# Nanobody variants against a Pseudomonas conjugal transfer protein

The target is a conjugal transfer protein from Pseudomonas: MKKFFASTIKFYEEDEVLVIALGDDPVAPSNFMIITRLDDEDNATVNDGIGFQTDQAEYEMHDAIEKVILRPDSLEVVVKSEFGGFFGGLSILAEIPQESHDSSGKVCILKDALQNIFSGAQVELVV

The starting nanobody, numbered sequentially along its chain: QVQLVESGGGMVQPGGSLRLSCAASGFTFSRYSMSWVRRAPGKGPEWVSTINRVEFGMKYADSVKGRFTISRDNAKNTLYLQMNSLKPEDTALYYCATIKRTSDPEYSHWGQGTQVTVSS

This is the structural model for those sequences.
Amino acid sequence: MKKFFASTIKFYEEDEVLVIALGDDPVAPSNFMIITRLDDEDNATVNDGIGFQTDQAEYEMHDAIEKVILRPDSLEVVVKSEFGGFFGGLSILAEIPQESHDSSGKVCILKDALQNIFSGAQVELVV
Amino acid sequence: QVQLVESGGGMVQPGGSLRLSCAASGFTFSRYSMSWVRRAPGKGPEWVSTINRVEFGMKYADSVKGRFTISRDNAKNTLYLQMNSLKPEDTALYYCATIKRTSDPEYSHWGQGTQVTVSS
């Protein structure tokens, strides 16, 4: 299991692409994960529009996520078994900071973003 | 029509620097991860670096880490590669490429390449 401290958590939309990004630095993270969604008429399935990249991966891979587990103190992404080599493992866990006055609010925002980004997808979301 | 045009190559002595540019048109540049790939004489393609649509997500081949920096400007539809501390083994034709947004990704479009030659 790969683990890192997510000192930076970003949510945004650009050119219809929804983005959730977690990293250990706001500018040049050594460890990161990025989840994206773009609904495109050329997608064969909803899952084809969901991209995933980490610092272990050469590029963004689509339809690679099997399960996402959000806990009060962490976000874990489990990739499909065929992509374990590509991501350097099957599970990537981002530790979420607990020392903010707004920590519960940020986790609620992350929960809402995850529910939105995986809406209609064949991905097990445990919140 | 999708077009990728690389520039900034040339001849340089070992230890020198070059900055490559890739001008993109004909697609929504900001939606795509972009890569630099190089082809040395007599060798197959070698991945150099990739940048996610989020500038946050940058990755480098071990052979260039610490010496090369990939960047992009989505407002200008332009991809960059800053190459420092160049070595003779960096001599190659450098291409920028788009990566398909699929579960079986492959480079979908390529430029013509820009030649980088490192020799004394």

Every structure and outcome here is computed rather than measured, so each verdict on binding is a prediction from a modelled interface.

## Round 1: Ser30Tyr

Ser30Tyr, in CDR1, is predicted to be damaging. The serine hydrogen-bonds to Asp15 in a target loop, whereas the tyrosine variant cannot be placed reliably on the target. Tyrosine keeps a hydroxyl but carries it on a bulky ring, probably too far out to make the same bond.

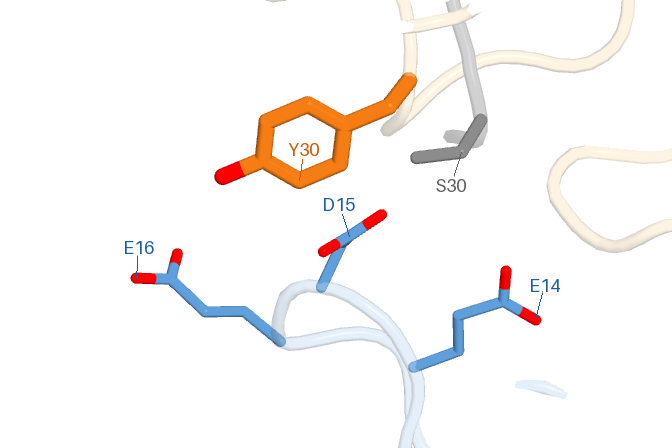
Ser30Tyr near target Glu14, Asp15 and Glu16, with the old side chain gray, the new one orange and target residues blue. Each close-up shows one of several predicted models, with close polar atoms joined by dashes; the text follows the consensus of the predictions, so the two can differ.

## Round 2: Phe56Ile

With Phe56Ile in CDR2, the modelled interface deteriorates. The phenylalanine lies against a broad, nonpolar patch formed by target Ala21, Leu22, Gly23, Pro29, Phe32 and Ile34. The variant has no dependable binding mode, and a likely reason is that branched isoleucine, though hydrophobic, cannot cover the same surface as a flat ring.

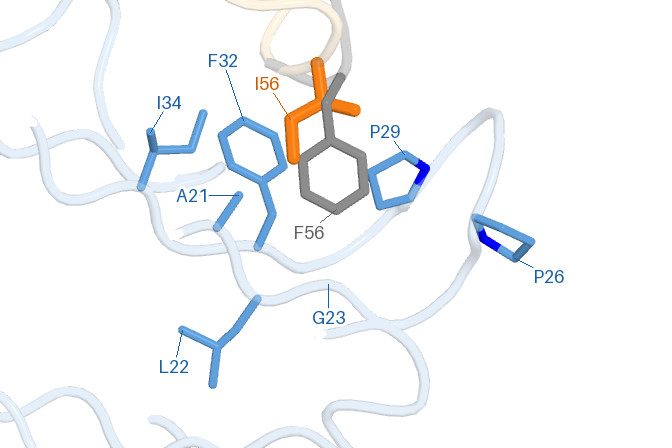
Phe56Ile beside target Ala21, Pro29, Phe32 and Ile34.

## Round 3: Gly57Ala

Gly57Ala, also in CDR2, is predicted to be tolerated, with no real change. Glycine has no consistent partner, while the added methyl meets target Phe32 and Ile34. Binder Phe56 gains target Lys10 but leaves Gly23, binder Val54 loses target Val19, and binder Thr50 loses its hydrogen bond to the target's Glu58 backbone. These shifts seem to cancel, and the starting design remains the current lead.

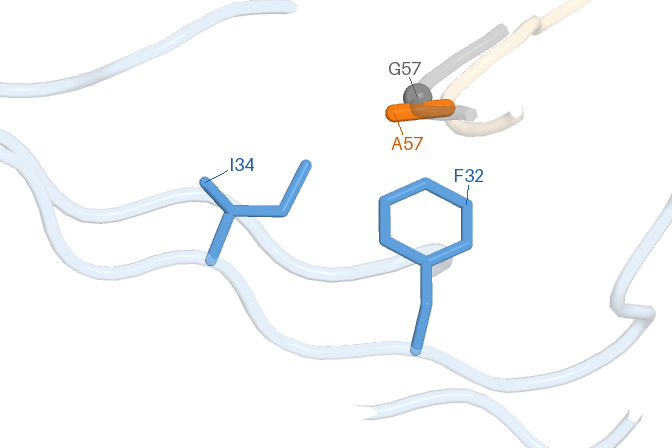
Gly57Ala with target Phe32 and Ile34.

## Round 4: Val54Trp and Lys59His

The CDR2 pair Val54Trp and Lys59His is predicted to be damaging. In the current lead, the valine rests on target Val19 and Ile34, and the lysine lies against target Asp55 and hydrogen-bonds to its backbone. The variant's position is uncertain. Tryptophan may crowd the strands, or histidine may fall short of that backbone, but the two effects cannot be separated.

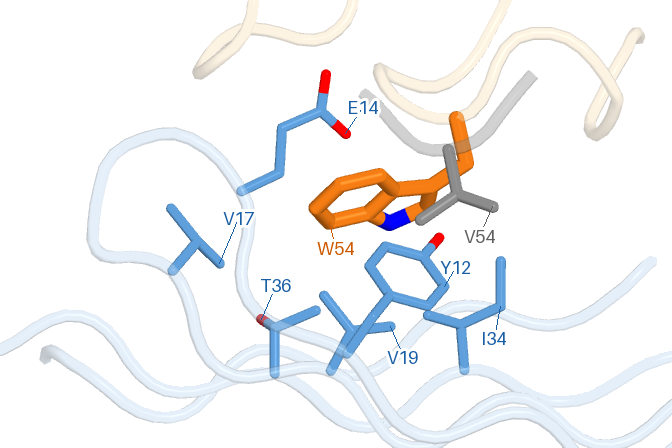
Val54Trp among target Tyr12, Val17, Val19 and Ile34.

## Round 5: Pro105Val

Pro105Val, in CDR3, leaves the modelled interface about as good as before. Proline touches target Met61, while valine finds no regular contact. Elsewhere, binder Lys100 gains a salt bridge to target Asp40, which may offset the loss. The mutation is not carried forward.

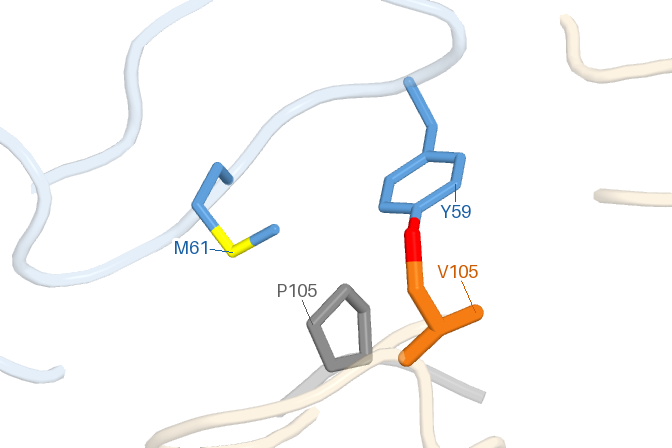
Pro105Val near target Tyr59 and Met61.

## Round 6: Ser103Arg

The modelled interface improves with Ser103Arg in CDR3. Serine only sits against target Asp63; arginine keeps that contact and adds a salt bridge. A long, positive side chain suits an acidic loop residue, so this pairing plausibly explains the gain. Binder Phe56 also trades target Ile34 for Lys10, and binder Lys59 picks up target Ala57. This variant becomes the current lead.

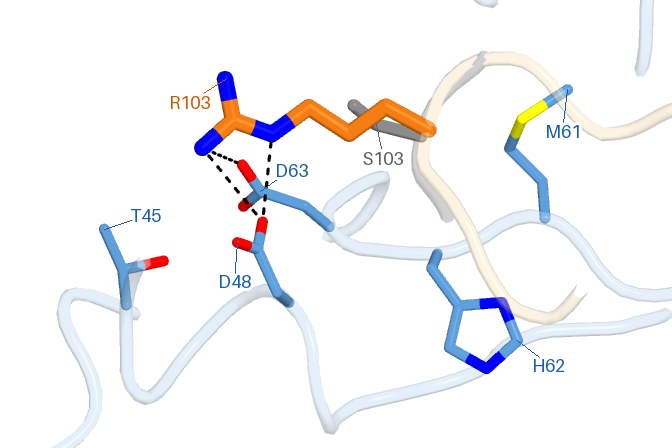
Ser103Arg with target Asp48, Met61, His62 and Asp63.

## Round 7: Gly57Ala and Arg101Glu

Combining Gly57Ala with Arg101Glu is predicted to be damaging. The alanine again meets target Phe32 and Ile34. In CDR3, the arginine lies along target Leu38 and His62, whereas glutamate keeps only His62 and brings a negative charge close to target Glu60. Since Gly57Ala alone is neutral in the starting design, the charge reversal is the likelier cause. Binder Thr28, Thr50 and Lys59 also lose packing.

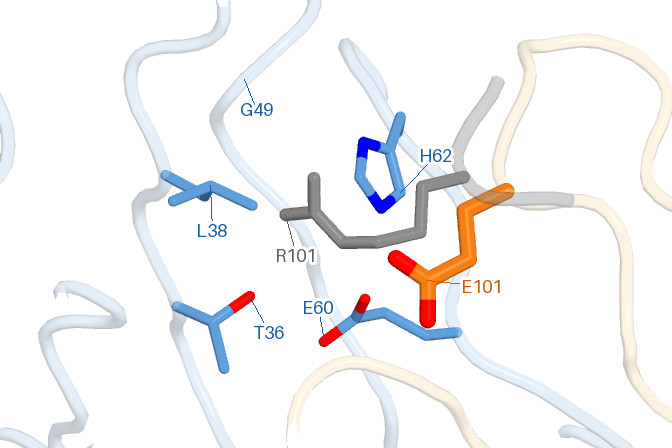
Arg101Glu beside target Leu38, Glu60 and His62.

## Round 8: Val54Met and Pro105Ile

Under Val54Met and Pro105Ile, the modelled interface deteriorates sharply. The current lead sets the valine against target Val19 and Ile34, and the proline against target Tyr59 and Met61. No trustworthy arrangement emerges for the variant. Both replacements are nonpolar, which suggests that shape or rigidity matters at one or both sites.

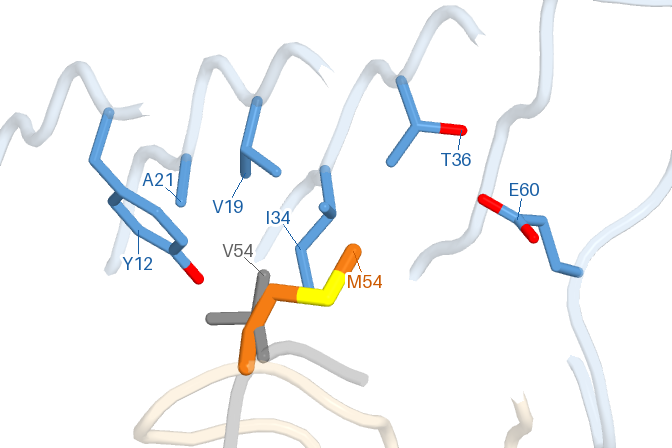
Val54Met among target Tyr12, Val19, Ala21 and Ile34.

## Round 9: Arg31Ser and Arg101His

Arg31Ser with Arg101His is predicted to be severely damaging. In CDR1, Arg31 forms a salt bridge with target Glu16, hydrogen-bonds to the target's Asp15 backbone and touches its Asp15, Val17 and Leu38. Binder Arg101 covers target Leu38 and His62. The variant cannot be located with confidence, perhaps because two long cations facing an acidic surface give way to shorter, largely neutral residues.

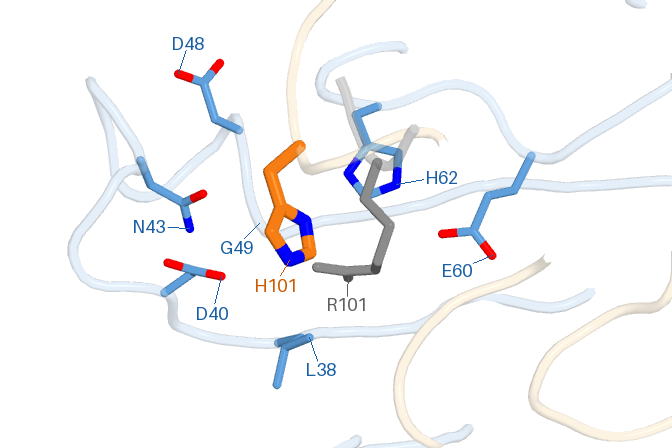
Arg101His with target Leu38, Asp40, Glu60 and His62.

## Round 10: Asn52Lys and Arg103Ser

A large deterioration of the modelled interface follows Asn52Lys and Arg103Ser. In CDR2, the asparagine touches target Ile34 and hydrogen-bonds to target Gln53, and lysine may be too long for that space. Returning binder position 103 to serine also removes the charge that pairs with target Asp63. The variant's geometry is too uncertain to show how the harm is shared.

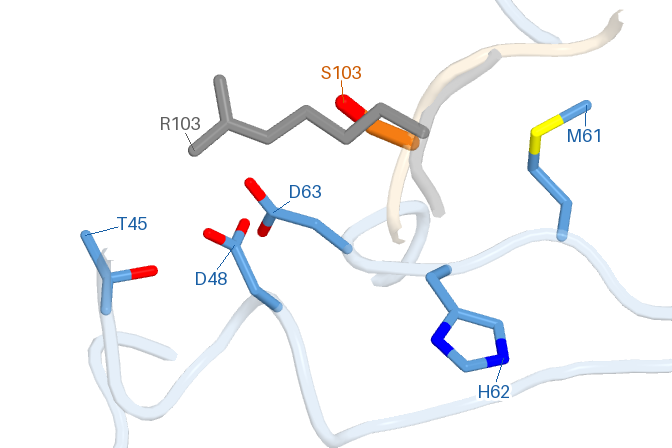
Arg103Ser near target Met61, His62 and Asp63.

## Round 11: Phe56Leu and Arg103Tyr

Phe56Leu and Arg103Tyr together are predicted to be strongly damaging. One removes the ring from the target patch around Ala21, Pro29 and Phe32, and the other removes the cation paired with target Asp63. With no reliable complex, the new contacts are unknown. The result fits the preference for a ring suggested by Phe56Ile, although leucine is not tested alone.

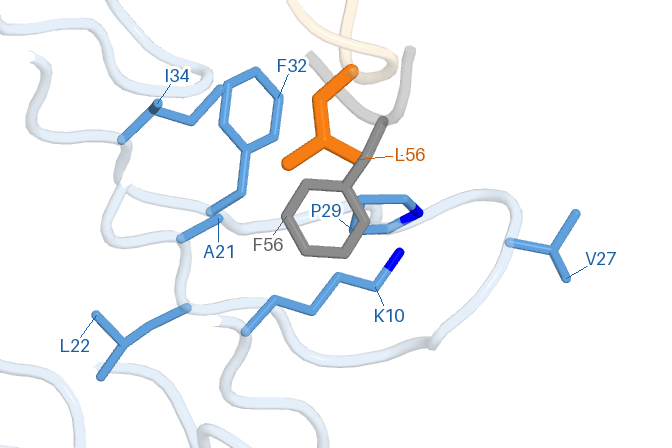
Phe56Leu beside target Lys10, Ala21, Pro29 and Phe32.

## Round 12: Thr102Ser and Ser108Glu

The CDR3 pair Thr102Ser and Ser108Glu is predicted to be advantageous. Threonine only grazes target Met61 and His62, whereas Ser102 makes a main-chain hydrogen bond with the backbone of that histidine. Binder Arg101 gains a salt bridge to target Glu60, though binder Thr50 loses its packing against target Tyr59.

Dropping the methyl may let the loop settle closer. Binder position 108 has no lasting contact before or after, but an indirect contribution cannot be excluded. Both mutations enter the current lead.

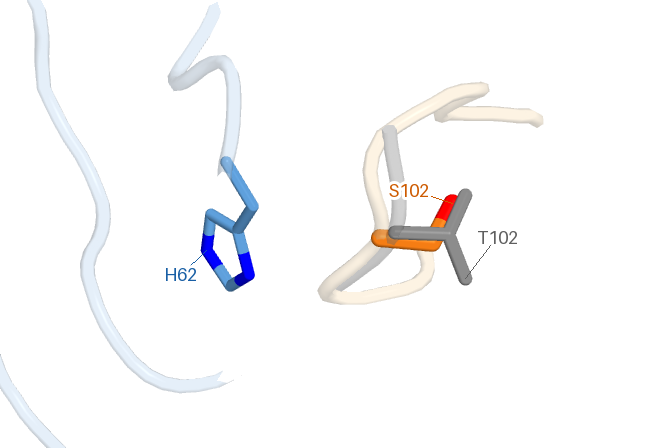
Thr102Ser with target His62.

## Round 13: Arg101Phe

Arg101Phe makes the modelled interface deteriorate. The ring preserves arginine's packing against target Leu38 and His62 but cannot form the salt bridge to target Glu60. With the other contacts unchanged, this suggests that the charge contributes something bulk alone does not.

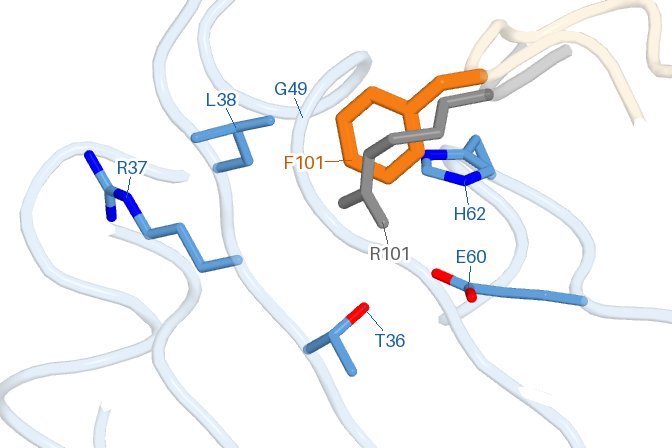
Arg101Phe among target Leu38, Glu60 and His62.

## Round 14: Arg101Lys

Arg101Lys is predicted to be damaging. Lysine keeps contact with target His62, but leaves Leu38 and makes its salt bridge with target Asp40 instead of Glu60. Binder Thr50 regains contacts with target Glu58 and Tyr59, apparently without making up the difference. Positive charge seems insufficient here, and arginine's reach and flat guanidinium probably matter too.

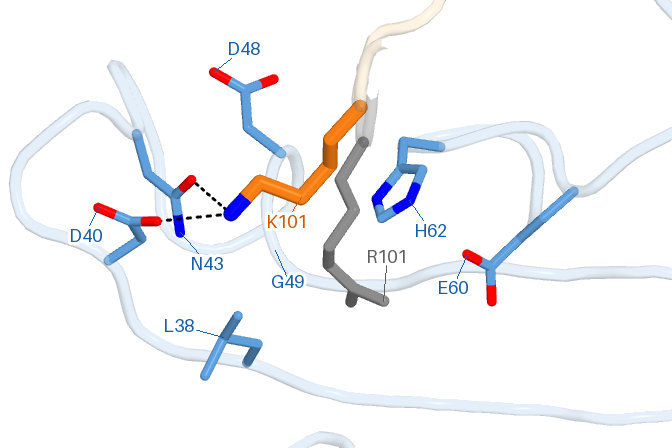
Arg101Lys with target Leu38, Asp40, Glu60 and His62.

## Round 15: Asn52Glu

The modelled interface deteriorates markedly with Asn52Glu. Like asparagine, glutamate touches target Ile34 and hydrogen-bonds to target Gln53, but it also places a carboxylate near target Glu60. Repulsion is the likely cost, and the extra length may add to it. Nearby, binder Val54 shifts from target Val19 to Tyr12.

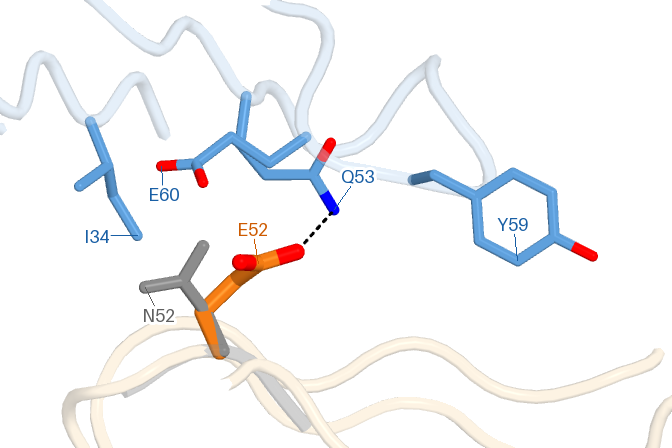
Asn52Glu beside target Ile34, Gln53, Tyr59 and Glu60.

## Round 16: Arg53Gln and Met58Lys

Arg53Gln with Met58Lys, both in CDR2, is predicted to be strongly advantageous. The arginine touches target Val17 and engages target Glu14 through a salt bridge and a backbone hydrogen bond. Glutamine gives these up and rests against target Thr36. Methionine only brushes target Val27, Ala28 and Phe32, and lysine just skims Phe32.

Binder Asn52 gains a hydrogen bond to target Glu60, so the loop may be better seated. Still, the contacts do not explain so large a gain, and neither mutation can be credited alone. Both are carried into the current lead.

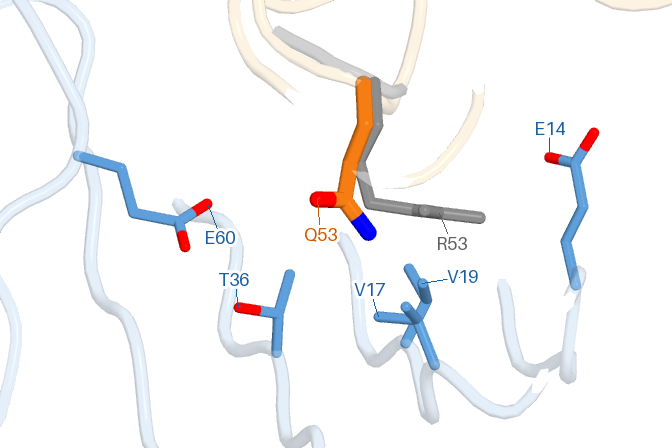
Arg53Gln near target Glu14, Val17, Thr36 and Glu60.

## Round 17: Thr28Asn and Pro105Leu

With Thr28Asn and Pro105Leu, the modelled interface deteriorates greatly. In CDR1, threonine touches target Asp15, while asparagine has no stable partner. Leucine keeps proline's packing against target Tyr59 and adds a backbone hydrogen bond to it, but loses target Met61. The bond from binder Asn52 to target Glu60 also disappears. These losses seem to outweigh both the new bond and the relief of a like-charge approach between binder Arg103 and target Lys80.

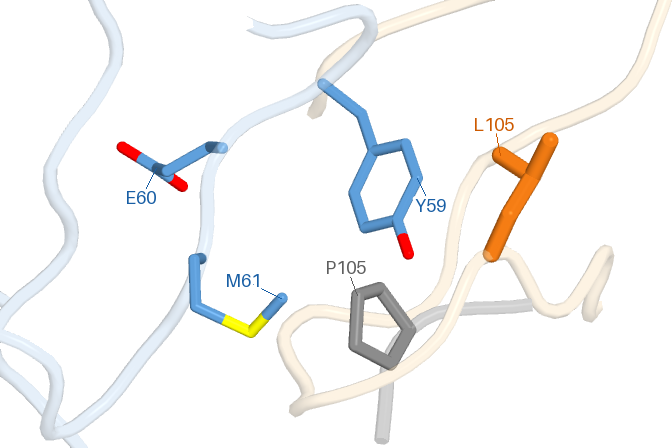
Pro105Leu with target Tyr59, Glu60 and Met61.

## Round 18: Arg101Val and Pro105Trp

Arg101Val plus Pro105Trp is predicted to be highly damaging. Valine retains none of arginine's contacts with target Leu38, Glu60 and His62, and tryptophan keeps target Tyr59 but loses Met61. Binder Tyr32 and Ser33 now reach target Leu38 and Glu60 respectively, while binder Ser30 and Asn74 let go of target Glu14. Given the single mutations at position 101, losing the arginine probably accounts for part of the decline.

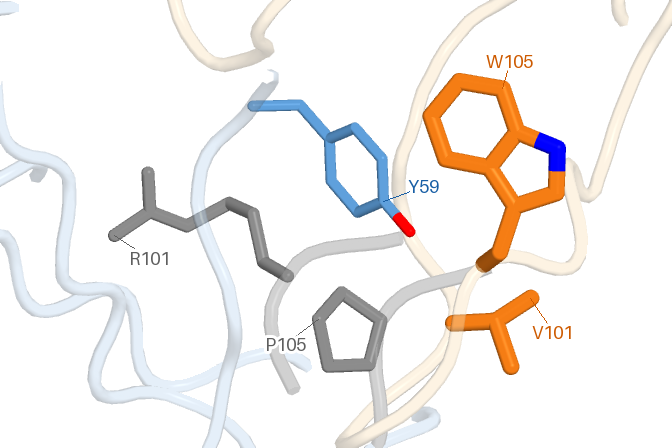
Arg101Val and Pro105Trp with target Tyr59, the old binder laid onto the new pose.

## The final design

The best design comes from round 16 and carries Arg53Gln, Met58Lys, Thr102Ser, Ser103Arg and Ser108Glu. Its interface is modelled with confidence and is predicted to be far better than the starting one.

Its sequence is: QVQLVESGGGMVQPGGSLRLSCAASGFTFSRYSMSWVRRAPGKGPEWVSTINQVEFGKKYADSVKGRFTISRDNAKNTLYLQMNSLKPEDTALYYCATIKRSRDPEYEHWGQGTQVTVSS

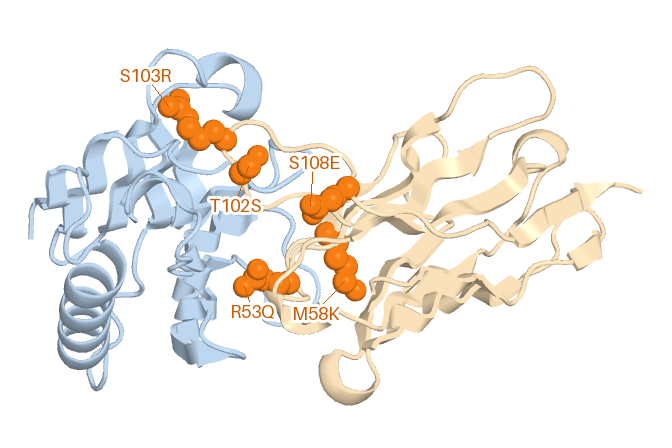
The whole final complex, with the target pale blue, the binder pale orange and side chains that differ from the start as orange spheres.

## What this target wants from a binder

The predictions favor arginines facing the target's acidic loops: binder Arg31 at target Glu16, Arg101 at target Glu60, and Arg103 at target Asp63 and Glu82. Neither lysine nor phenylalanine matches arginine at position 101.

On the target's nonpolar strands, they favor an aromatic ring at binder position 56 and a compact valine at 54. Small polar binder residues supply hydrogen bonds: Ser30 to target Asp15, Asn52 to target Gln53 and Glu60, and Ser102 through its backbone to target His62. The binder's Gln53 and Lys58 are supported only as a pair, as are its Ser102 and Glu108.

The models disfavor acidic side chains at binder positions 52 and 101, close to target Glu60, as well as tyrosine at 30 and isoleucine at 56. At binder position 105, proline spans target Tyr59 and Met61 and valine is tolerated, while larger residues appear only in double mutants that fare much worse.